The target is a PqqD family protein from Pseudooceanicola, or possibly one domain of it: MPYARSVAGYDLEAHSGGLILRARSGSTEHRLDRVSGLVYTFCDGRTSNCEIAGYLAMILGDAAPGPREMDRIITRLSLLGLVEVQPSASAA

The starting binder is a 117-residue nanobody: QVQLVESGGGLVQPGGSLRLSCAASRSLSDFPKTGWYRQAPGKERESVASHLPLGSTRYADSVKGRFTISRDNAKNTVYLQMNSLKPEDTAVYYCTTFDQETLEESWGQGTQVTVSS

Co-folded model of the target and the binder:
Amino acid sequence: MPYARSVAGYDLEAHSGGLILRARSGSTEHRLDRVSGLVYTFCDGRTSNCEIAGYLAMILGDAAPGPREMDRIITRLSLLGLVEVQPSASAA
Amino acid sequence: QVQLVESGGGLVQPGGSLRLSCAASRSLSDFPKTGWYRQAPGKERESVASHLPLGSTRYADSVKGRFTISRDNAKNTVYLQMNSLKPEDTAVYYCTTFDQETLEESWGQGTQVTVSS
């Protein structure tokens, strides 16, 4: 299962049930809804995307993303430059 | 918001042990991710240990095998058992949580751990 690791250099702010990420240098800002924000908080390079999906199922129940939606969330986070996707866990 | 209070720090000789506690003002069921960070003087904060859902844990390489994170939901408390302490473990240790509803990150005020002969 693929892994995602959050990219350094952002400050996080909770806002309206979601998450705002502000680059420490420059003026870049990204806004994530609650589900994408939850995914982001678990992207440590050592927790697989499958494990994250299981955590969201526990937290969100019926509102949890399915496999295709989970893939879309990770892809969007990667395209925004917020995570780096890896085929295997980061070295311990 | 949640209030976090760390305790259990102190002065200990190399090779010693300490158990840190972090009491939360709300149920830990609201905080599926909890953890410990540390900051030594003149250095950036670094993650030490995280407790994740379904019993999963993560550790910094520098503490793996020596430190154990755990939690007691009945007492709303997160623990860090620190064994085989080294001088490089000297730091202020902070407890952290992430609220699953608001995504708010909360930090305690920290507890000093000093490892010195």

The site is largely helical. The target's L38, F42, Y55, M58 and I59 offer a hydrophobic surface, with T41 alongside and the polar D44, R46, T47 and E51 at one edge; G18, L19, R34 and G37 form an adjoining patch. The binder's CDR2 covers the region around target Y55, while CDR3 reaches toward target R34. Both chains are numbered sequentially, without an antibody numbering scheme. All structures and binding outcomes here are predictions, with no measurements behind them. Each mutant is made from the running best, initially the starting binder.

The first mutant is K33G/P53A/F98Y. K33 hydrogen-bonds to the backbone of target T41 and touches F42, P53 rests against target F42, Y55 and M58, and F98 meets target L12 and T41. The prediction flags this mutant as probably far looser than the running best. It cannot be placed reliably on the target. Shortening two side chains near target F42 may remove support, but no single mutation can be blamed.

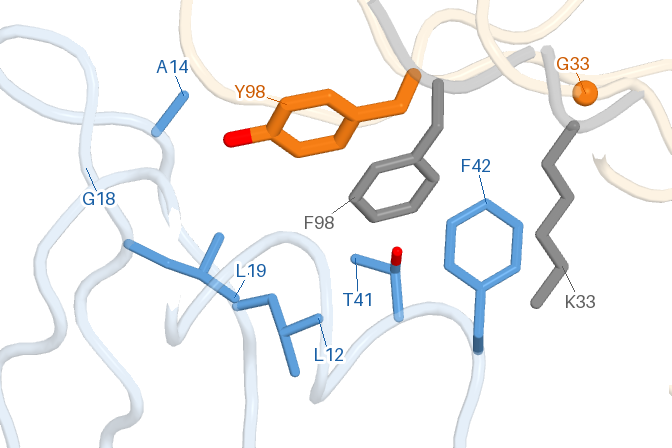
K33G and F98Y overlaid on the earlier pose near target L12, T41 and F42, with old side chains gray, new ones orange and target residues blue. Throughout, dashed lines are the polar contacts of just the one model drawn; the discussion ignores those that don't recur across predictions.

In L54M/L103N, the original L54 touches target Y55 and M58, and L103 nestles among target G18, L19, R34, G37 and L38. With these mutations, the binder is expected to bind much less tightly. No dependable binding mode emerges. A polar asparagine plausibly suits the leucine's mostly nonpolar niche poorly, although L54M may contribute.

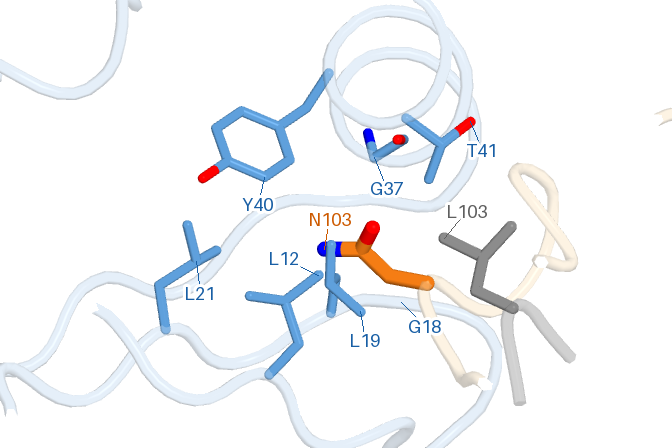
L103N overlaid on the earlier pose, near target G18, L19 and G37.

Q100L replaces a CDR3 glutamine that touches target I59 and hydrogen-bonds through its backbone to target R34. The Q100L variant gains predicted affinity and becomes the running best. Leucine keeps both interactions and also reaches target F42, so extra nonpolar contact is a likely benefit. Changes elsewhere may matter too: binder E44 and R45 form salt bridges with target R24 and D11, respectively, while binder P32 leaves target I59.

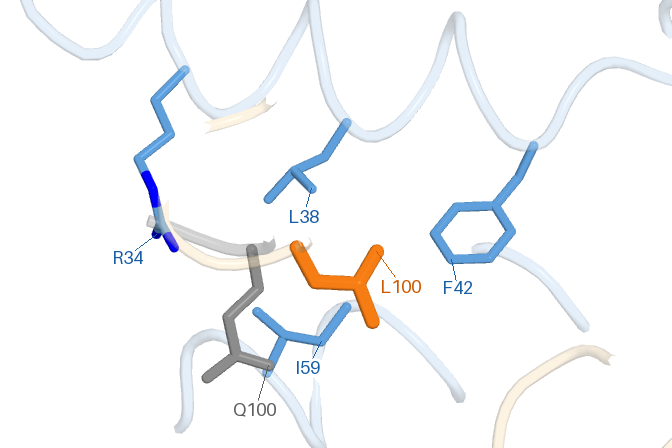
Q100L with target R34, L38, F42 and I59.

L52Y/P53S/E104F alters L52 and P53, which both lie against target F42 and Y55, and E104, which only grazes target A14. Introduced into the running best, it produces a large predicted loss in binding. The modelled placement is uncertain. Two new hydroxyls beside a hydrophobic surface could be costly, though the mutations are not separated.

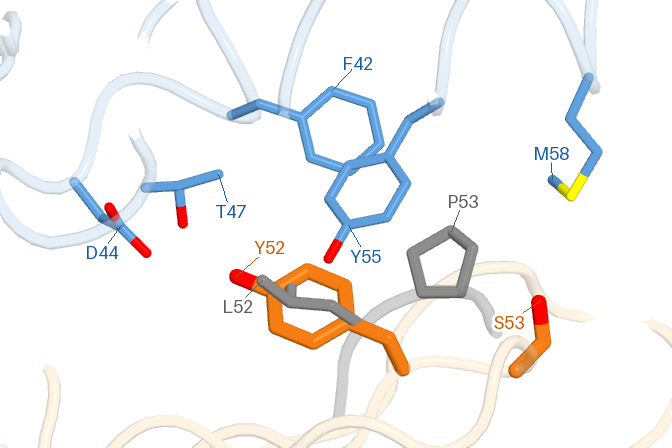
L52Y and P53S overlaid on the earlier pose, near target F42, Y55 and M58.

R58S shortens an arginine that forms a salt bridge with target E51, lies along R46, and hydrogen-bonds to T47 and the R46 backbone. It is flagged as probably looser than the running best. The serine hydrogen-bonds to target R46, as binder S47 now does, but these bonds apparently cannot replace the arginine's charge and reach.

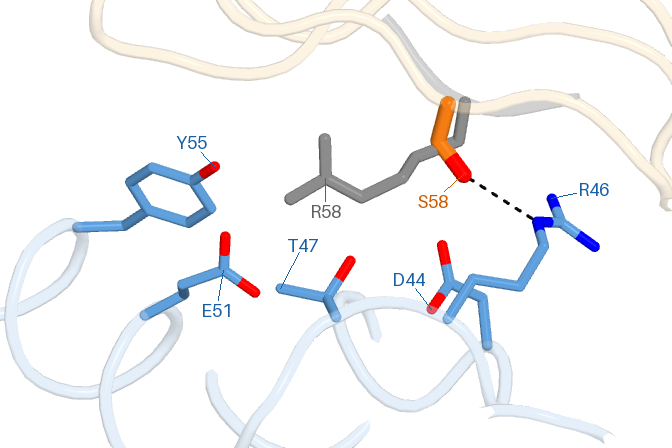
R58S with target D44, R46, T47 and E51.

R58L exchanges the same arginine, the partner of target R46, T47 and E51, for leucine. With R58L, the binder is expected to bind far less tightly, and its position on the target becomes uncertain. Leucine offers neither charge nor side-chain hydrogen bonds, which may explain why it fares worse than serine at this polar edge.

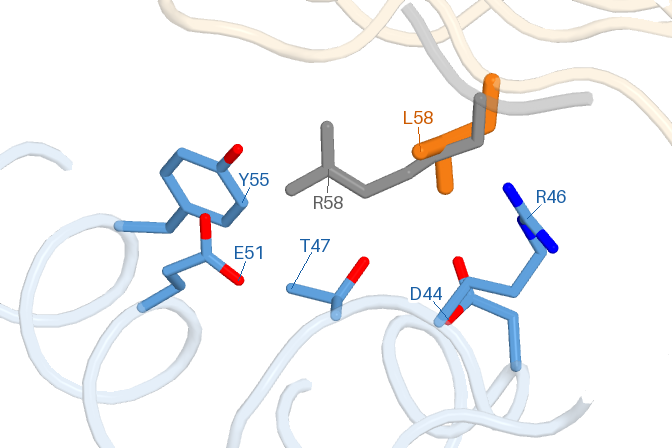
R58L with target R46, T47, E51 and Y55.

L54F/S56N changes the leucine against target Y55 and M58 and a serine that hydrogen-bonds to target Y55. This variant loses predicted affinity. Both new residues retain their predecessors' contacts, so the local interactions do not explain the result. Farther away, binder Y59 loses its backbone hydrogen bond to target R46, and binder K64 approaches that like-charged arginine, either of which could hurt.

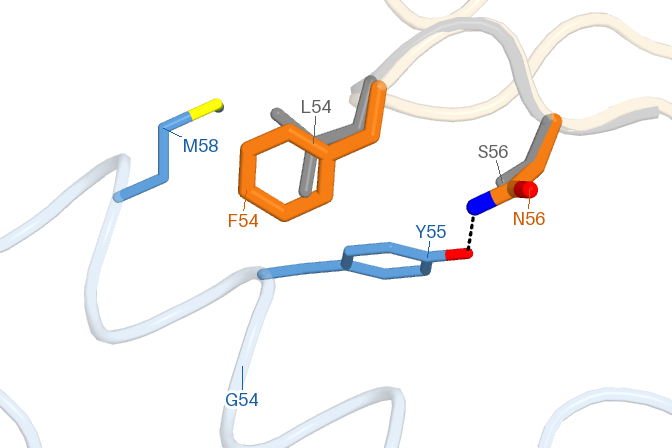
L54F and S56N with target G54, Y55 and M58.

K33R/L100Q replaces the lysine against target T41 and F42 and reverts the leucine touching target F42 and I59. Introduced into the running best, the pair produces a loss in modelled binding. Arginine adds a hydrogen bond to target T41, but glutamine gives up target F42, and the salt bridges of binder E44 and R45 disappear. Undoing Q100L could account for the loss, leaving the effect of K33R unclear.

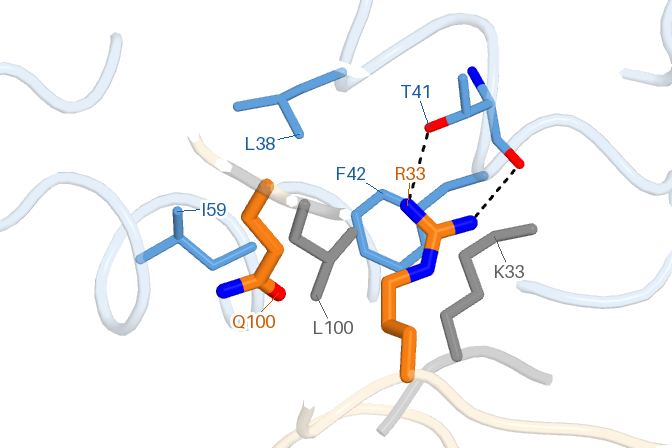
K33R and L100Q with target L38, T41, F42 and I59.

In P53Y/F98L, the original proline contacts target F42, Y55 and M58, and the phenylalanine contacts target T41. The mutant is flagged as probably much looser than the running best. No trustworthy complex is obtained. Tyrosine may crowd the proline's space or free a loop that the proline constrained, and F98L may add to the cost.

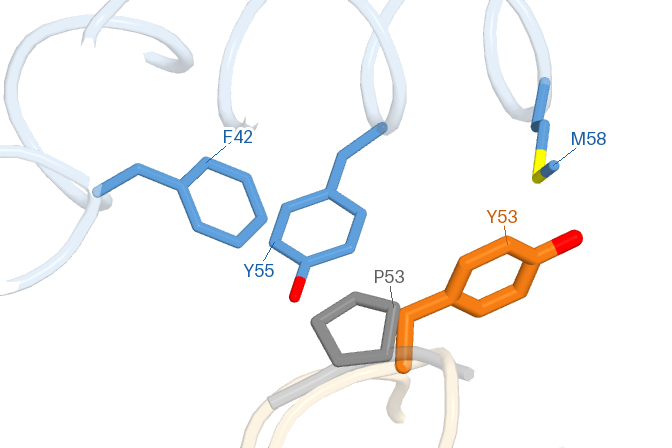
P53Y with target F42, Y55 and M58.

K33A/S56D/Y59I changes three hydrogen-bonding residues: K33 bonds to the backbone of target T41, S56 to target Y55, and Y59, through its own backbone, to target R46. With this set, the binder is expected to bind much less tightly. Its placement is unresolved. Truncating K33 is a plausible cause, since K33G also belongs to a poorly placed mutant, but neither mutation is tested alone.

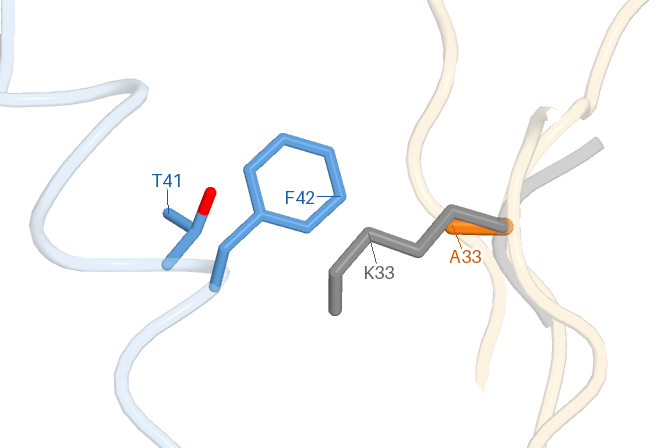
K33A overlaid on the earlier pose, near target T41 and F42.

L52R/F98L/E105S alters L52 against target F42 and Y55, F98 against target T41, and E105, which just brushes target L12. This variant loses much of its predicted affinity and has no well-defined position on the target. Burying a charge against the target's aromatic rings is a likely penalty, though F98L again confounds the reading.

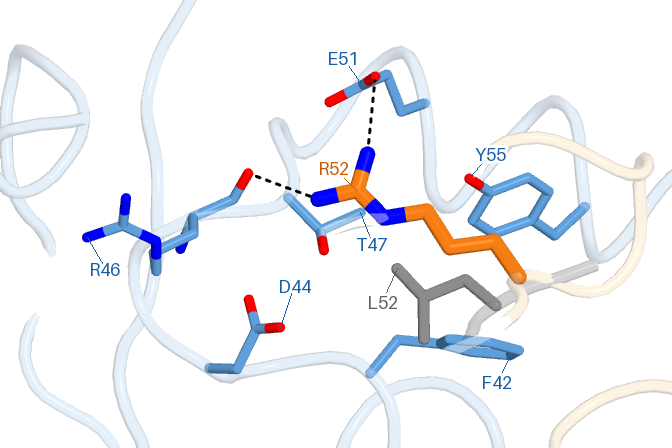
L52R with target F42, T47, E51 and Y55.

S56D/L100S replaces the serine bonded to target Y55 and the leucine beside target F42 and I59. Introduced into the running best, it produces a predicted gain in binding, and both mutations are carried forward. Aspartate keeps the hydrogen bond and lies more closely against target Y55, despite the like charge of target E51 nearby. S100 loses target F42 but retains I59 and the backbone bond to R34, while binder P32 regains target I59 and binder F98 reaches target L38. Neither mutation can take sole credit, but position 100 evidently need not be hydrophobic.

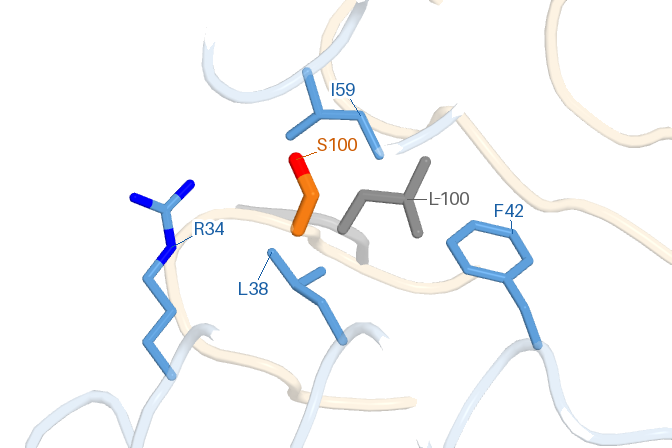
L100S with target R34, L38, F42 and I59.

E101M removes a glutamate that forms a salt bridge with target R34. It is flagged as probably indistinguishable from the running best, and is not kept. Methionine lies against the same arginine, suggesting that nonpolar contact compensates or that the salt bridge contributes little.

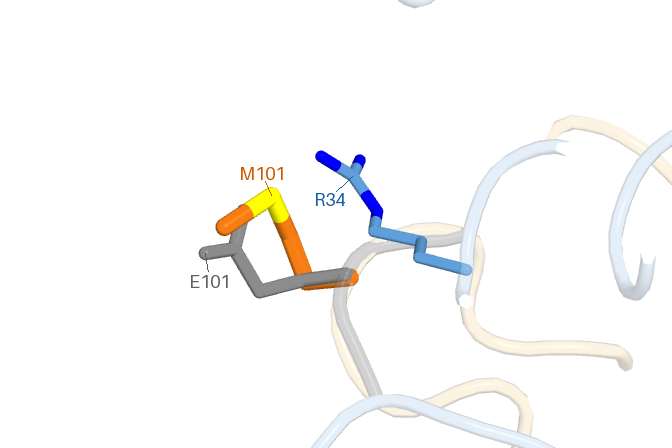
E101M with target R34.

L103W enlarges the leucine seated among target G18, L19, R34, G37 and L38. With L103W, the binder is expected to bind far less tightly. Tryptophan keeps all those neighbors and adds target A14, so lost contacts are not the explanation. The niche may simply be too shallow for its bulky ring.

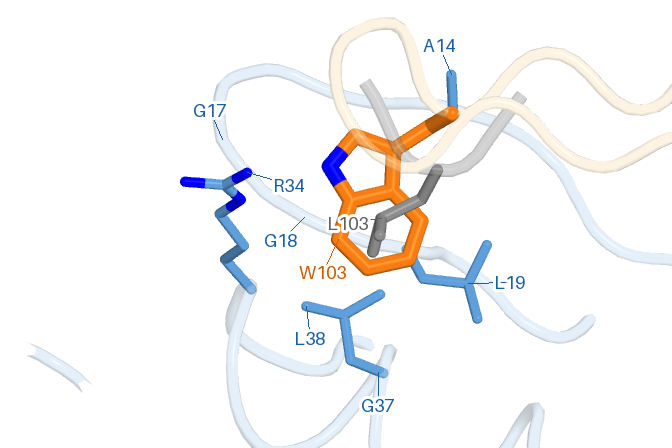
L103W with target A14, G18, L19, R34, G37 and L38.

D56L replaces the aspartate that hydrogen-bonds to target Y55 and sits near target E51. The D56L variant loses a great deal of predicted affinity. Leucine makes only glancing contact with either residue. The hydrogen bond, which serine and asparagine also make, therefore seems worth more than relief from charge repulsion.

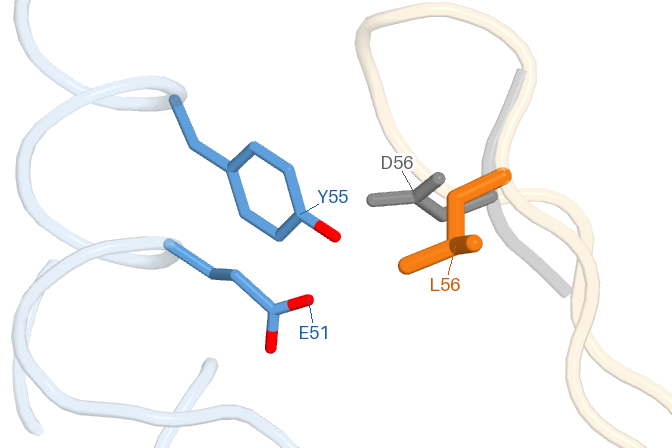
D56L with target E51 and Y55.

F98A/E101Y changes the phenylalanine against target L38 and T41 and the glutamate paired with target R34. Introduced into the running best, it produces a large loss in computed binding. Alanine makes no consistent contact, tyrosine rests on target R34 and bonds to it through its backbone, and binder Y59 loses its bond to target R46. Because position 101 tolerates methionine, F98A is the likelier cause, although tyrosine is not tested alone.

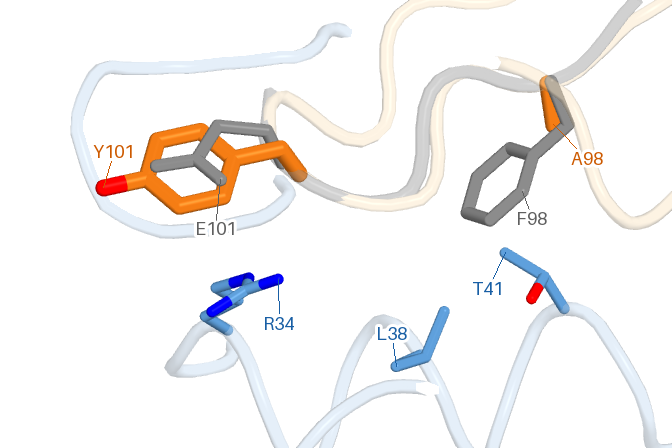
F98A and E101Y with target R34, L38 and T41.

P32A/L52F/G55D alters P32 beside target I59, L52 against target F42 and Y55, and G55, which has no regular target partner. The mutant is flagged as probably tighter than the running best, and all three mutations are retained. A32 now touches target F42, F52 extends to target T47 while keeping F42 and Y55, and D55 stays out of contact. Binder K33 and R58 gain hydrogen bonds to target T41 and Y55, respectively, though some contacts elsewhere lapse. A larger nonpolar ring plausibly covers the aromatic surface better, but its share of the gain is not isolated.

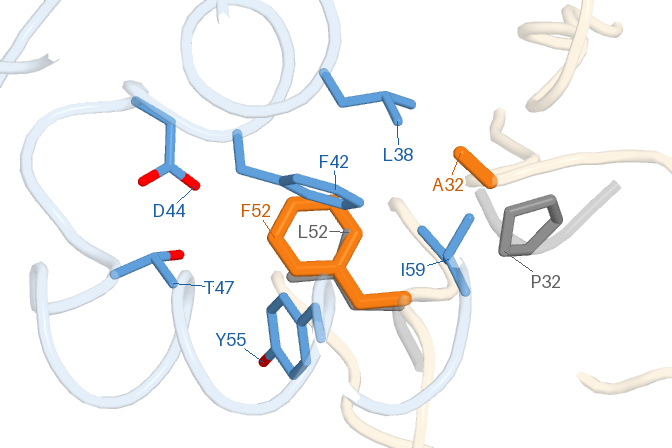
P32A and L52F with target F42, T47, Y55 and I59.

P53Y/L54Y/F98L replaces P53 against target F42 and Y55, L54 against target Y55 and M58, and F98 against target T41. With these mutations, the binder is expected to bind much less tightly. Y53 shifts to target M58 and I59, Y54 loses steady contact, and L98 still touches target T41, with which binder K33 loses some interactions. The tyrosines appear to push CDR2 off the target's aromatic pair.

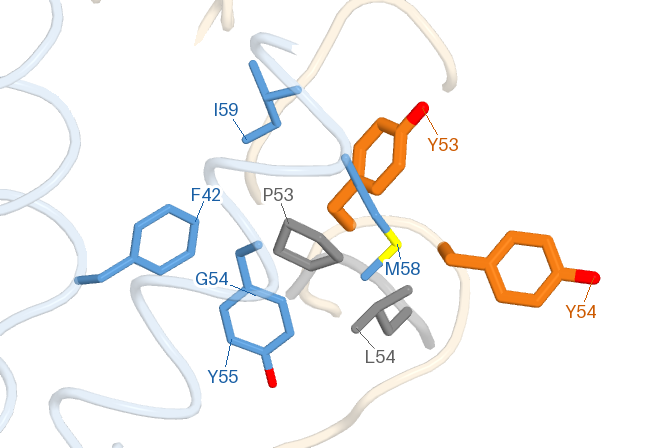
P53Y and L54Y with target F42, Y55, M58 and I59.

K33R/D56P/S100E changes the residues hydrogen-bonded to target T41, Y55 and R34, respectively. This variant loses much of its predicted affinity, and no reliable arrangement is found. Proline cannot make the side-chain bond to target Y55 and may distort CDR2, though the other mutations could also contribute.

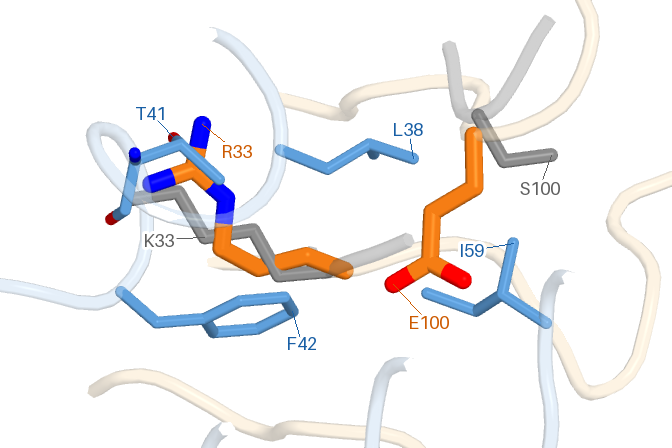
K33R and S100E overlaid on the earlier pose, near target L38, T41, F42 and I59.

The best design overall is P32A/L52F/G55D/S56D/Q100S relative to the start. It is predicted to bind far more tightly than the starting binder, through a confidently modelled interface.

Its sequence is: QVQLVESGGGLVQPGGSLRLSCAASRSLSDFAKTGWYRQAPGKERESVASHFPLDDTRYADSVKGRFTISRDNAKNTVYLQMNSLKPEDTAVYYCTTFDSETLEESWGQGTQVTVSS

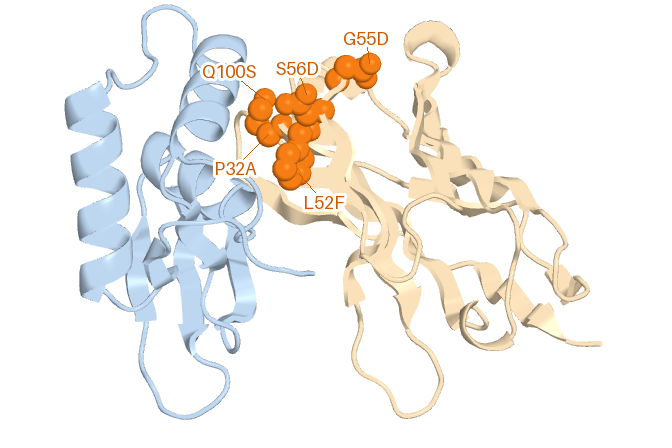
The final complex, with the target pale blue, the binder pale orange and side chains that differ from the start as orange spheres.

The predictions favor a binder that covers target F42, Y55 and M58 with nonpolar side chains, here F52, P53 and L54, and flanks target T41 with K33 and F98, although the evidence for these positions comes from combined mutations. Single mutations give firmer support to an arginine at binder position 58, facing target T47 and E51, a small hydrogen-bonding residue at 56 for target Y55, and a leucine-sized side chain at 103. Position 100 bonds to target R34 through its backbone and accepts leucine or serine, while 101 need not be charged. The predictions disfavor leucine at the polar positions 56 and 58 and tryptophan at 103, and, less certainly, truncation of 33 or 98, replacement of P53, and polar or charged groups at 52 or 103.